The surface of Mini-ribonuclease 3 (Terrabacteria group) considered here consists of two helical segments and the short loop between them. It mixes acidic and basic side chains with a few nonpolar ones, and the design intended to cover it is a helical minibinder of 68 residues.

Target sequence: MIDPHRLSGADLAFIGDAYYELKIRHYLLSKGITNLQKLHDYSVKYVSRTAQHFIINKIFDDLNPEEIRIFKRGRNYQYKTKTDDYINASGFEAVIGYLYLQENFERLDSIISKAIMIIEGNNNE

Starting binder sequence: SERYRRRYERYRRRLREAVRRNTNPDNEELLEDMDAALEIMERAIEKGNPERFNQGMRWFDEAARKIQ

In silico complex, binder last:
């Protein structure tokens, strides 16, 4: 059993990146998108570092201190060498990875549903 | 307000002192939780949200009580 409290922000972001992408790909397939080029093009709208940066700025006030601590741990890994969108996307992915390793799927579903709504609301034209 | 900013600054000084004095690696997560609570308080000041600020204070104090 992996203890997420013992992992670095980079380790958490590593697995969080994969989990978030998996959930987005599942979502897109569930909407009936089966063209591979369209799947790729649509997925970028949700999983890009710019998108993740936009998402975390919208949901930050909904995070509890434990999640904010993990977000900061993921940000601090990248802090001195990367742009704000890279840093904040790494923080977002670290939160996802943390919750995944805790098996907190209810919270994960809530966050990912909000992320989808935020992206789709922003692209409403 | 200026009152919340002064309280925030007191909490910030408390964390700085706790970090300086800490020799126990088991406290590292608690110190990080105190720092996260500070960020909640600071953002609550910027957004004018006293309830969120008070929650940040409670979370800070909860973590601080567990410091060994």
């Amino acid at each position: 059993m992996i203890d997420p409290h013992r992992l670095s922000g980079a380790d958490l972001a590593f697995i969080g990146d994969a989990y978030y992408e998996l959930k987005i790909r599942h979502y897109l397939l569930s909407k009936g998108i089966t063209n591979l080029q369209k799947l790729h093009d649509y997925s970028v709208k949700y999983v890009s570092r710019t998108a993740q940066h936009f998402i975390i700025n919208k949901i930050f006030d909904d995070l509890n201190p434990e999640e904010i601590r993990i977000f900061k741990r993921g940000r601090n890994y990248q802090y001195k060498t990367k742009t704000d969108d890279y840093i904040n996307a790494s923080g977002f992915e670290a939160v996802i990875g943390y919750l995944y390793l805790q098996e907190n799927f209810e919270r994960l579903d809530s966050i990912i549903s909000k992320a989808i709504m935020i992206i789709e609301g922003n692209n409403n034209e | 307000s200026e009152r919340y900013r002064r309280r925030y600054e007191r909490y910030r000084r408390r964390l700085r002192e706790a970090v300086r004095r800490n020799t126990n690696p088991d406290n590292e997560e608690l110190l990080e939780d105190m720092d996260a609570a500070l960020e909640i308080m600071e953002r609550a000041i910027e957004k004018g949200n006293p309830e969120r600020f008070n929650q940040g204070m409670r979370w800070f104090d909860e973590a601080a009580r567990k410091i060994q």

On the target, F60, D61 and D62 lie in the first segment, L63 and N64 in the loop, and P65, E66, I68, R69, K72 and R73 in the second segment. All structures and binding outcomes described here come from computational prediction, not from measurement. Each variant is made from the best design so far, called the baseline, and compared with it. The first baseline is the starting binder, which has no reliably predicted position on the target.

## Variant 1: W59Y

With W59Y in helix 3 of the binder, predicted affinity roughly matches the baseline. Tyrosine keeps an aromatic ring at this position while reducing its size, but neither sequence settles into a credible complex, so there are no contacts to compare. The starting binder remains the baseline.

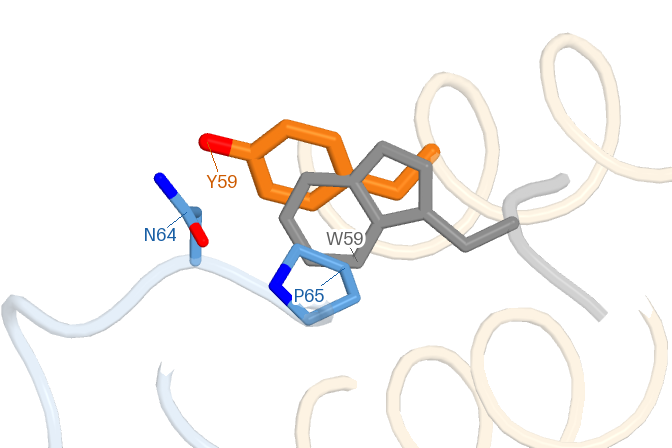
W59Y is shown near target N64 and P65, with the old side chain in gray, the new one in orange and target residues in blue. Only one of the repeated predictions is pictured each time, with dashes for its possible hydrogen bonds; the description keeps to bonds found in a majority of the models.

## Variant 2: A36N

The sequence containing A36N, in helix 2, is predicted to bind far more tightly. A well-defined complex now appears, in which binder N36 hydrogen bonds to the backbone of target P65 and to target K72 while resting against P65 and I68. The methyl side chain of alanine cannot form hydrogen bonds, whereas an amide both donates and accepts them, and these directional bonds plausibly fix the helix in place. A36N enters the baseline.

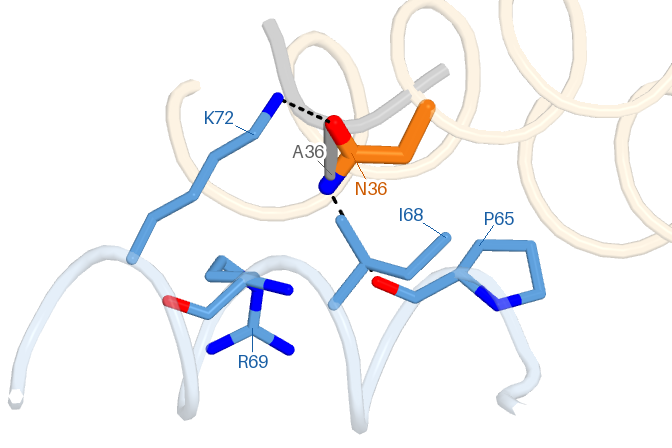
A36N is shown with target P65, I68, R69 and K72.

## Variant 3: W59Y with N36 present

The modelled effect of W59Y on binding is favorable in this background. Tyrosine lies against target N64 and P65, as tryptophan does, so the contact partners alone do not explain the gain. The smaller ring may fit better where the target loop meets the helix. Since the same mutation is neutral in the starting binder, its benefit appears to depend on the interface established with N36. Both mutations are carried forward.

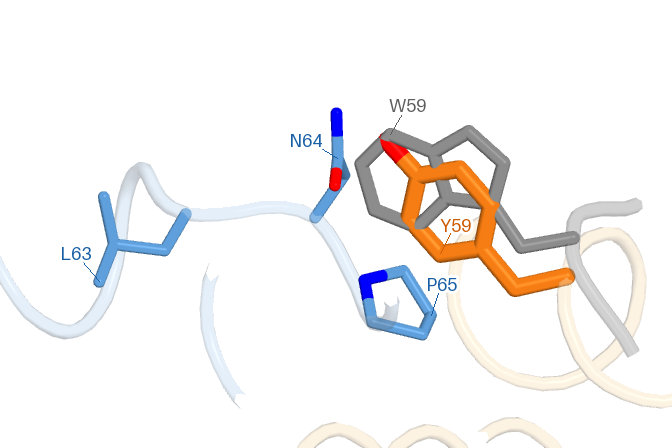
W59Y is shown beside target L63, N64 and P65.

## Variant 4: E32Q

E32Q, in helix 2, leaves computed affinity about level with the baseline. Glutamine lies along target R69 just as glutamate does. The two side chains have similar length and shape but differ in charge, which suggests that packing matters more here than attraction to the arginine. The baseline keeps E32.

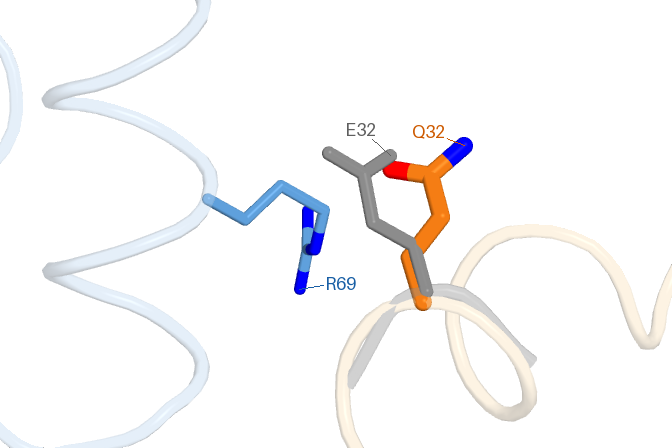
E32Q is shown next to target R69.

## Variant 5: E32Y

The sequence containing E32Y is expected to bind much more loosely. Where glutamate rests against target R69, tyrosine only grazes it. Although larger, the rigid ring seems unable to follow the arginine side chain as a slender, flexible residue can, and the mutation is set aside.

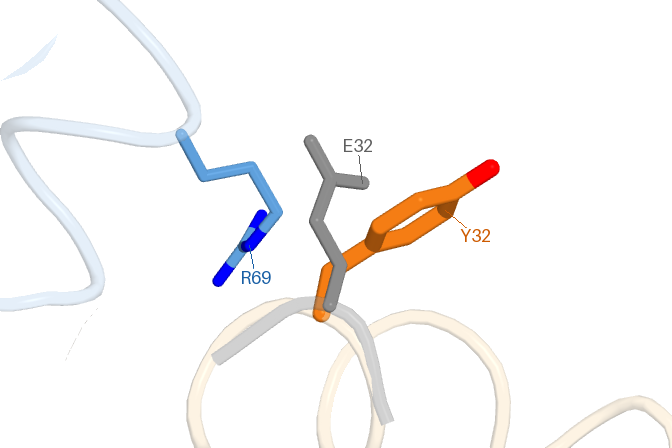
E32Y is drawn with target R69.

## Variant 6: R43H

The predicted effect of R43H, in helix 2, is strongly detrimental. Binder R43 lies against target F60 and forms a salt bridge with target D61, whereas histidine offers only a hydrogen bond to D61. Packing is also lost between binder E39 and F60, and between binder K47 and D61. Shorter and mostly uncharged, histidine probably cannot hold this end of the helix as closely against the target. R43 is retained.

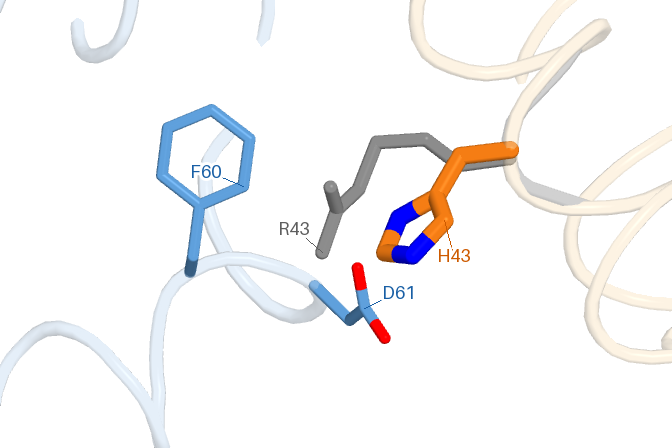
R43H is shown with target F60 and D61.

## Variant 7: Y59I

With Y59I on the binder, predicted affinity falls far below the baseline. Tyrosine covers target N64 and P65, but the isoleucine variant cannot be placed on the target with any certainty. Flat aromatic rings often stack well against proline, and a branched aliphatic side chain may be a poor substitute despite being hydrophobic. The baseline keeps Y59.

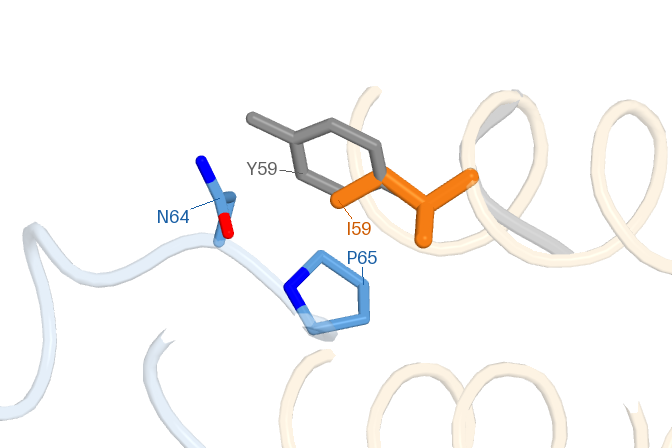
Y59I is superimposed on the earlier design's pose, beside target N64 and P65.

## Variant 8: Y59D

The sequence containing Y59D is modelled as binding far more loosely. The tyrosine contacts with target N64 and P65 again give way to a complex with no dependable arrangement. Aspartate is short, charged and costly to shield from water. Taken with the isoleucine result, this points to a need for an aromatic face, which tryptophan and tyrosine both supply. Y59 stays.

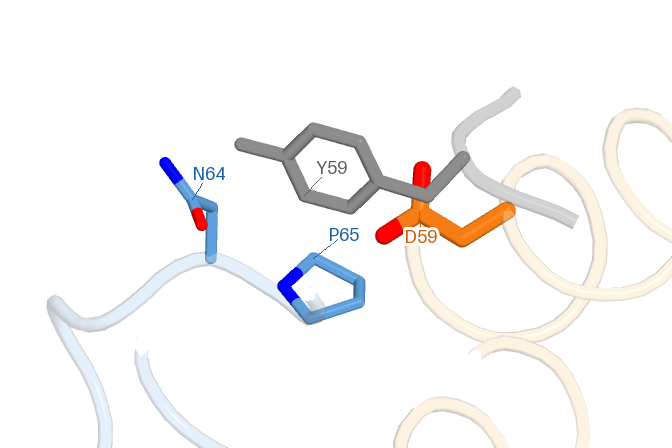
Y59D is shown near target N64 and P65.

## Variant 9: E32D

The computed effect of E32D on binding is detrimental. Aspartate preserves the charge of glutamate but is one methylene shorter, and it makes only marginal contact with target R69. Because neutral glutamine maintains both the packing and the predicted affinity, reach appears more important than charge at this binder position. The mutation is not adopted.

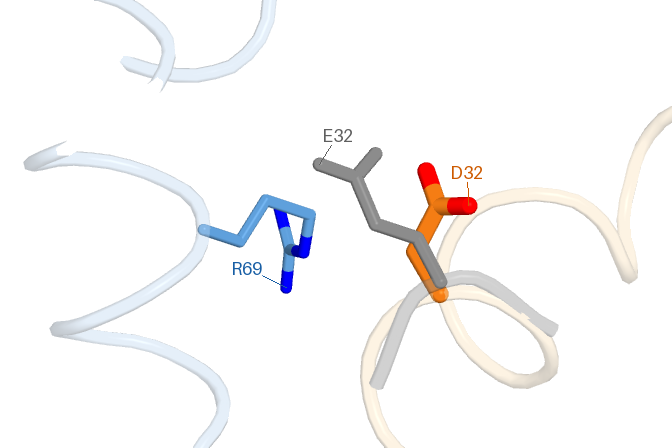
E32D is shown beside target R69.

## Variant 10: R43E

R43E lowers predicted affinity sharply relative to the baseline. Arginine contacts target F60 and pairs with target D61, while the glutamate variant has no well-supported binding mode. Reversing the charge would put a carboxylate near D61, probably turning attraction into repulsion. The baseline is unchanged.

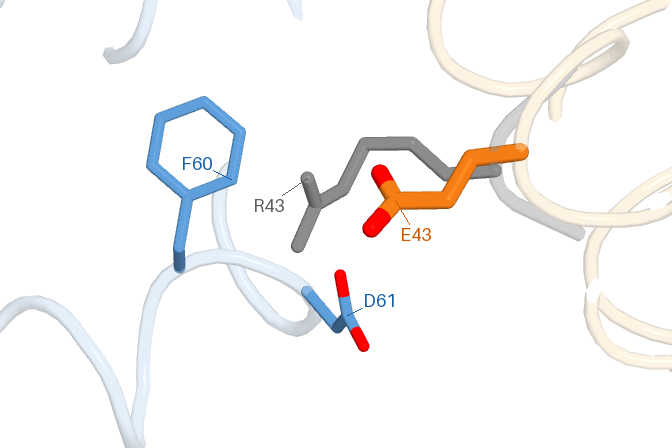
R43E is drawn with target F60 and D61.

## Variant 11: E39Y

The sequence containing E39Y, in helix 2, is predicted to bind much more loosely. Glutamate both touches target F60 and forms a salt bridge with target K72. Tyrosine keeps the F60 contact but gives up the salt bridge, and binder R43 loses its own contact with F60. An aromatic partner for the phenylalanine apparently does not repay these losses, so E39 is kept.

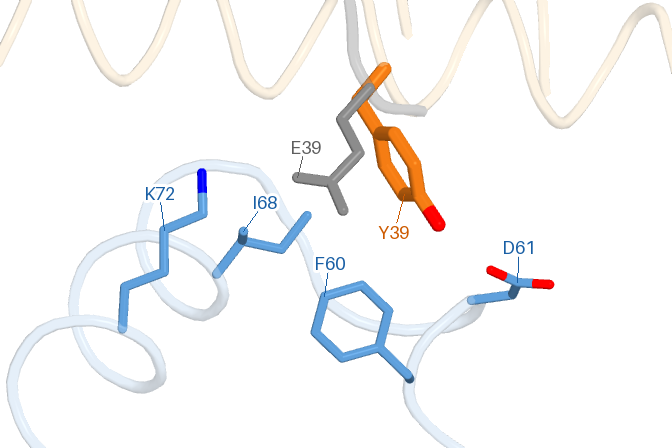
E39Y is shown among target F60, D61, I68 and K72.

## Variant 12: I40L

The modelled effect of I40L, in helix 2, is favorable. Isoleucine sits against target P65 and I68, whereas leucine keeps I68 and contacts target D61 in place of P65. The change extends to helix 3, where binder R52 exchanges hydrogen bonds to the backbone of target D61 and L63 for salt bridges with target D61 and D62. Binder K47 also ceases to pack against D61.

Leucine is the same size as isoleucine but branches farther from the backbone. This difference in shape may let the helices settle so that R52 pairs better with the acidic residues, although the local and distant changes cannot be weighed separately. I40L joins A36N and W59Y in the baseline.

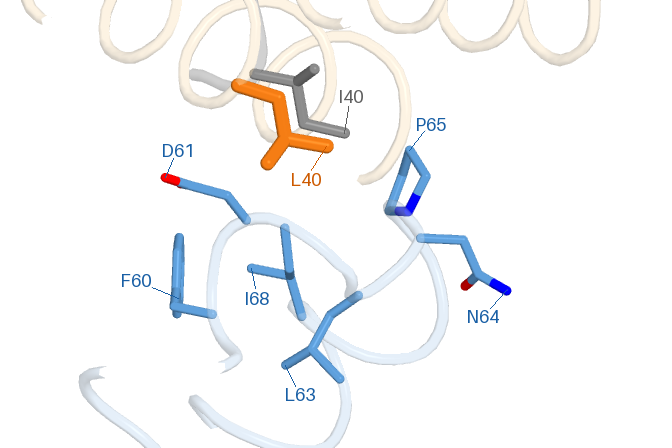
I40L is shown with target F60, D61, L63, N64, P65 and I68.

## Variant 13: D33F

With D33F in helix 2, computed affinity decreases relative to the baseline. Aspartate rests against target P65 and forms a salt bridge with target R69. Phenylalanine contacts P65 and target E66, and binder L40 gains contact with P65, but the salt bridge disappears. Binder E29 also loses its packing against R69 and its salt bridge with target R73. The added packing seems worth less than the charge pairing it replaces, and D33 remains.

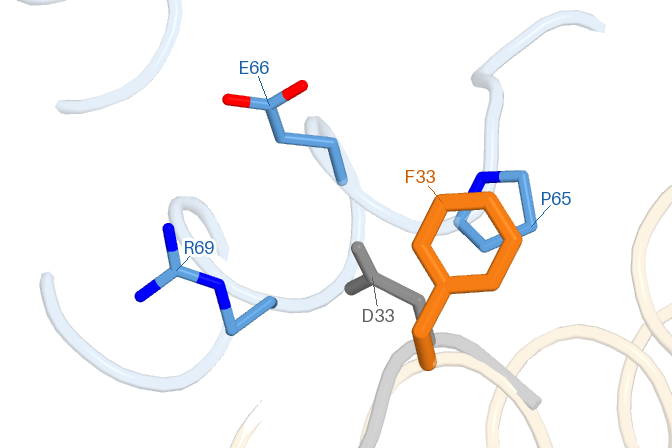
D33F is shown with target P65, E66 and R69.

## Variant 14: E29D

The sequence containing E29D, in helix 2, is expected to bind with essentially unchanged tightness. Aspartate preserves the packing against target R69 and the salt bridges with target R69 and R73, while binder L40 picks up a contact with target P65. Unlike binder position 32, this position tolerates shortening, presumably because the carboxylate still reaches the arginines. With no clear gain, the baseline keeps E29.

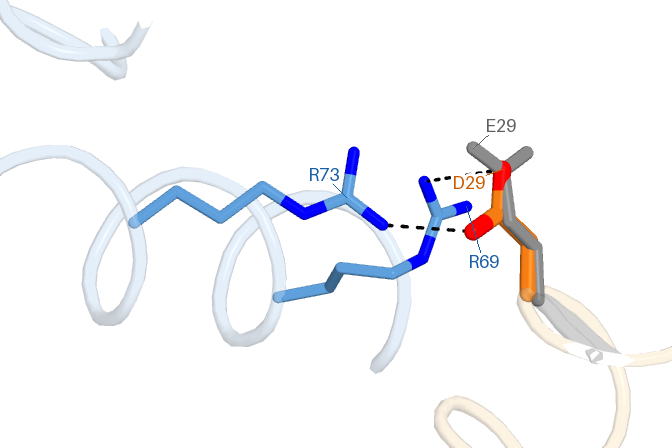
E29D is shown beside target R69 and R73.

## Variant 15: D33W

The predicted effect of D33W on binding is severely detrimental. Like phenylalanine, tryptophan lies against target P65 and E66 and forfeits the salt bridge that aspartate makes with target R69. Binder E29 again loses its pairing with target R73. The contacts do not show why the penalty exceeds that of phenylalanine, though the bulkier ring may be harder to accommodate. D33 is retained.

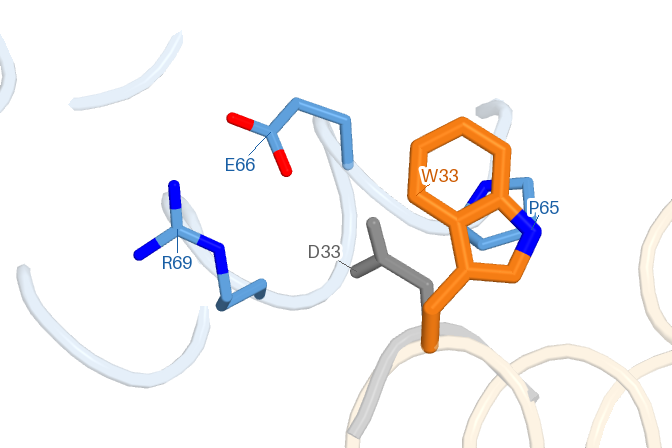
D33W is drawn with target P65, E66 and R69.

## Variant 16: R52E

With R52E in helix 3, modelled affinity drops far below the baseline. Arginine rests against target D61 and forms salt bridges with target D61 and D62, but no trustworthy complex emerges with glutamate in its place. As at binder position 43, the likely cause is a negative charge facing an acidic surface. The mutation is discarded.

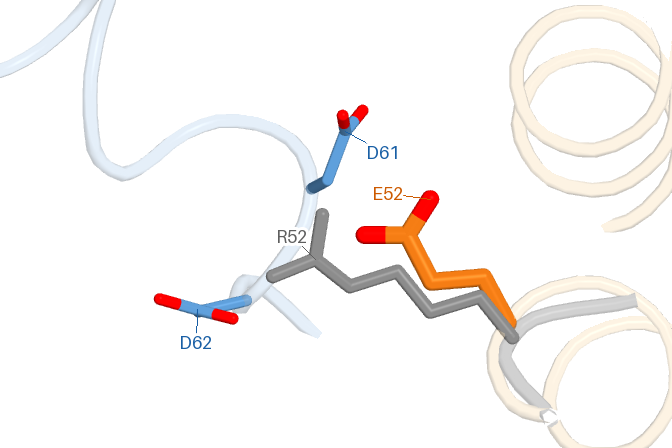
R52E is superimposed on the earlier design's pose, beside target D61 and D62.

## The resulting design and the preferences of the site

The best design overall carries A36N, I40L and W59Y. Its interface is confidently modelled, and it is predicted to bind far better than the starting binder.

Final binder sequence: SERYRRRYERYRRRLREAVRRNTNPDNEELLEDMDNALELMERAIEKGNPERFNQGMRYFDEAARKIQ

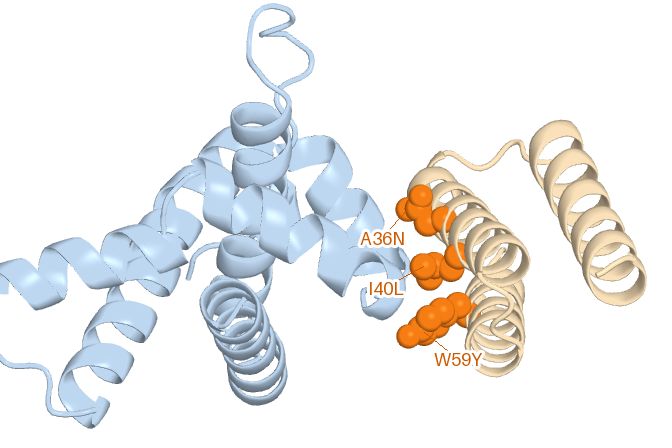
The whole final complex is shown with the target in pale blue, the binder in pale orange and the side chains that differ from the start as orange spheres.

At the centre of the site, the predictions favor a precise fit around target P65 and I68. Binder position 36 benefits from an asparagine that hydrogen bonds to the P65 backbone and to target K72, and position 40 does better with leucine than with isoleucine against I68. Binder position 59 calls for an aromatic ring over target N64 and P65, preferably tyrosine, since isoleucine and aspartate each leave the complex undefined.

On either side, the predictions favor complementary charge. Arginines at binder positions 43 and 52 meet the acidic patch of target D61 and D62, supported by a salt bridge from binder K47, which is not itself varied. Acidic residues at binder positions 29, 33 and 39 meet the basic patch of target R69, K72 and R73, with either glutamate or aspartate serving at 29. Binder position 32 appears to need the length and flexibility of glutamate or glutamine more than a charge. The changes to avoid on the binder are charge reversal at 43 or 52, histidine at 43, shortening at 32, and aromatic replacements at 32, 33 or 39.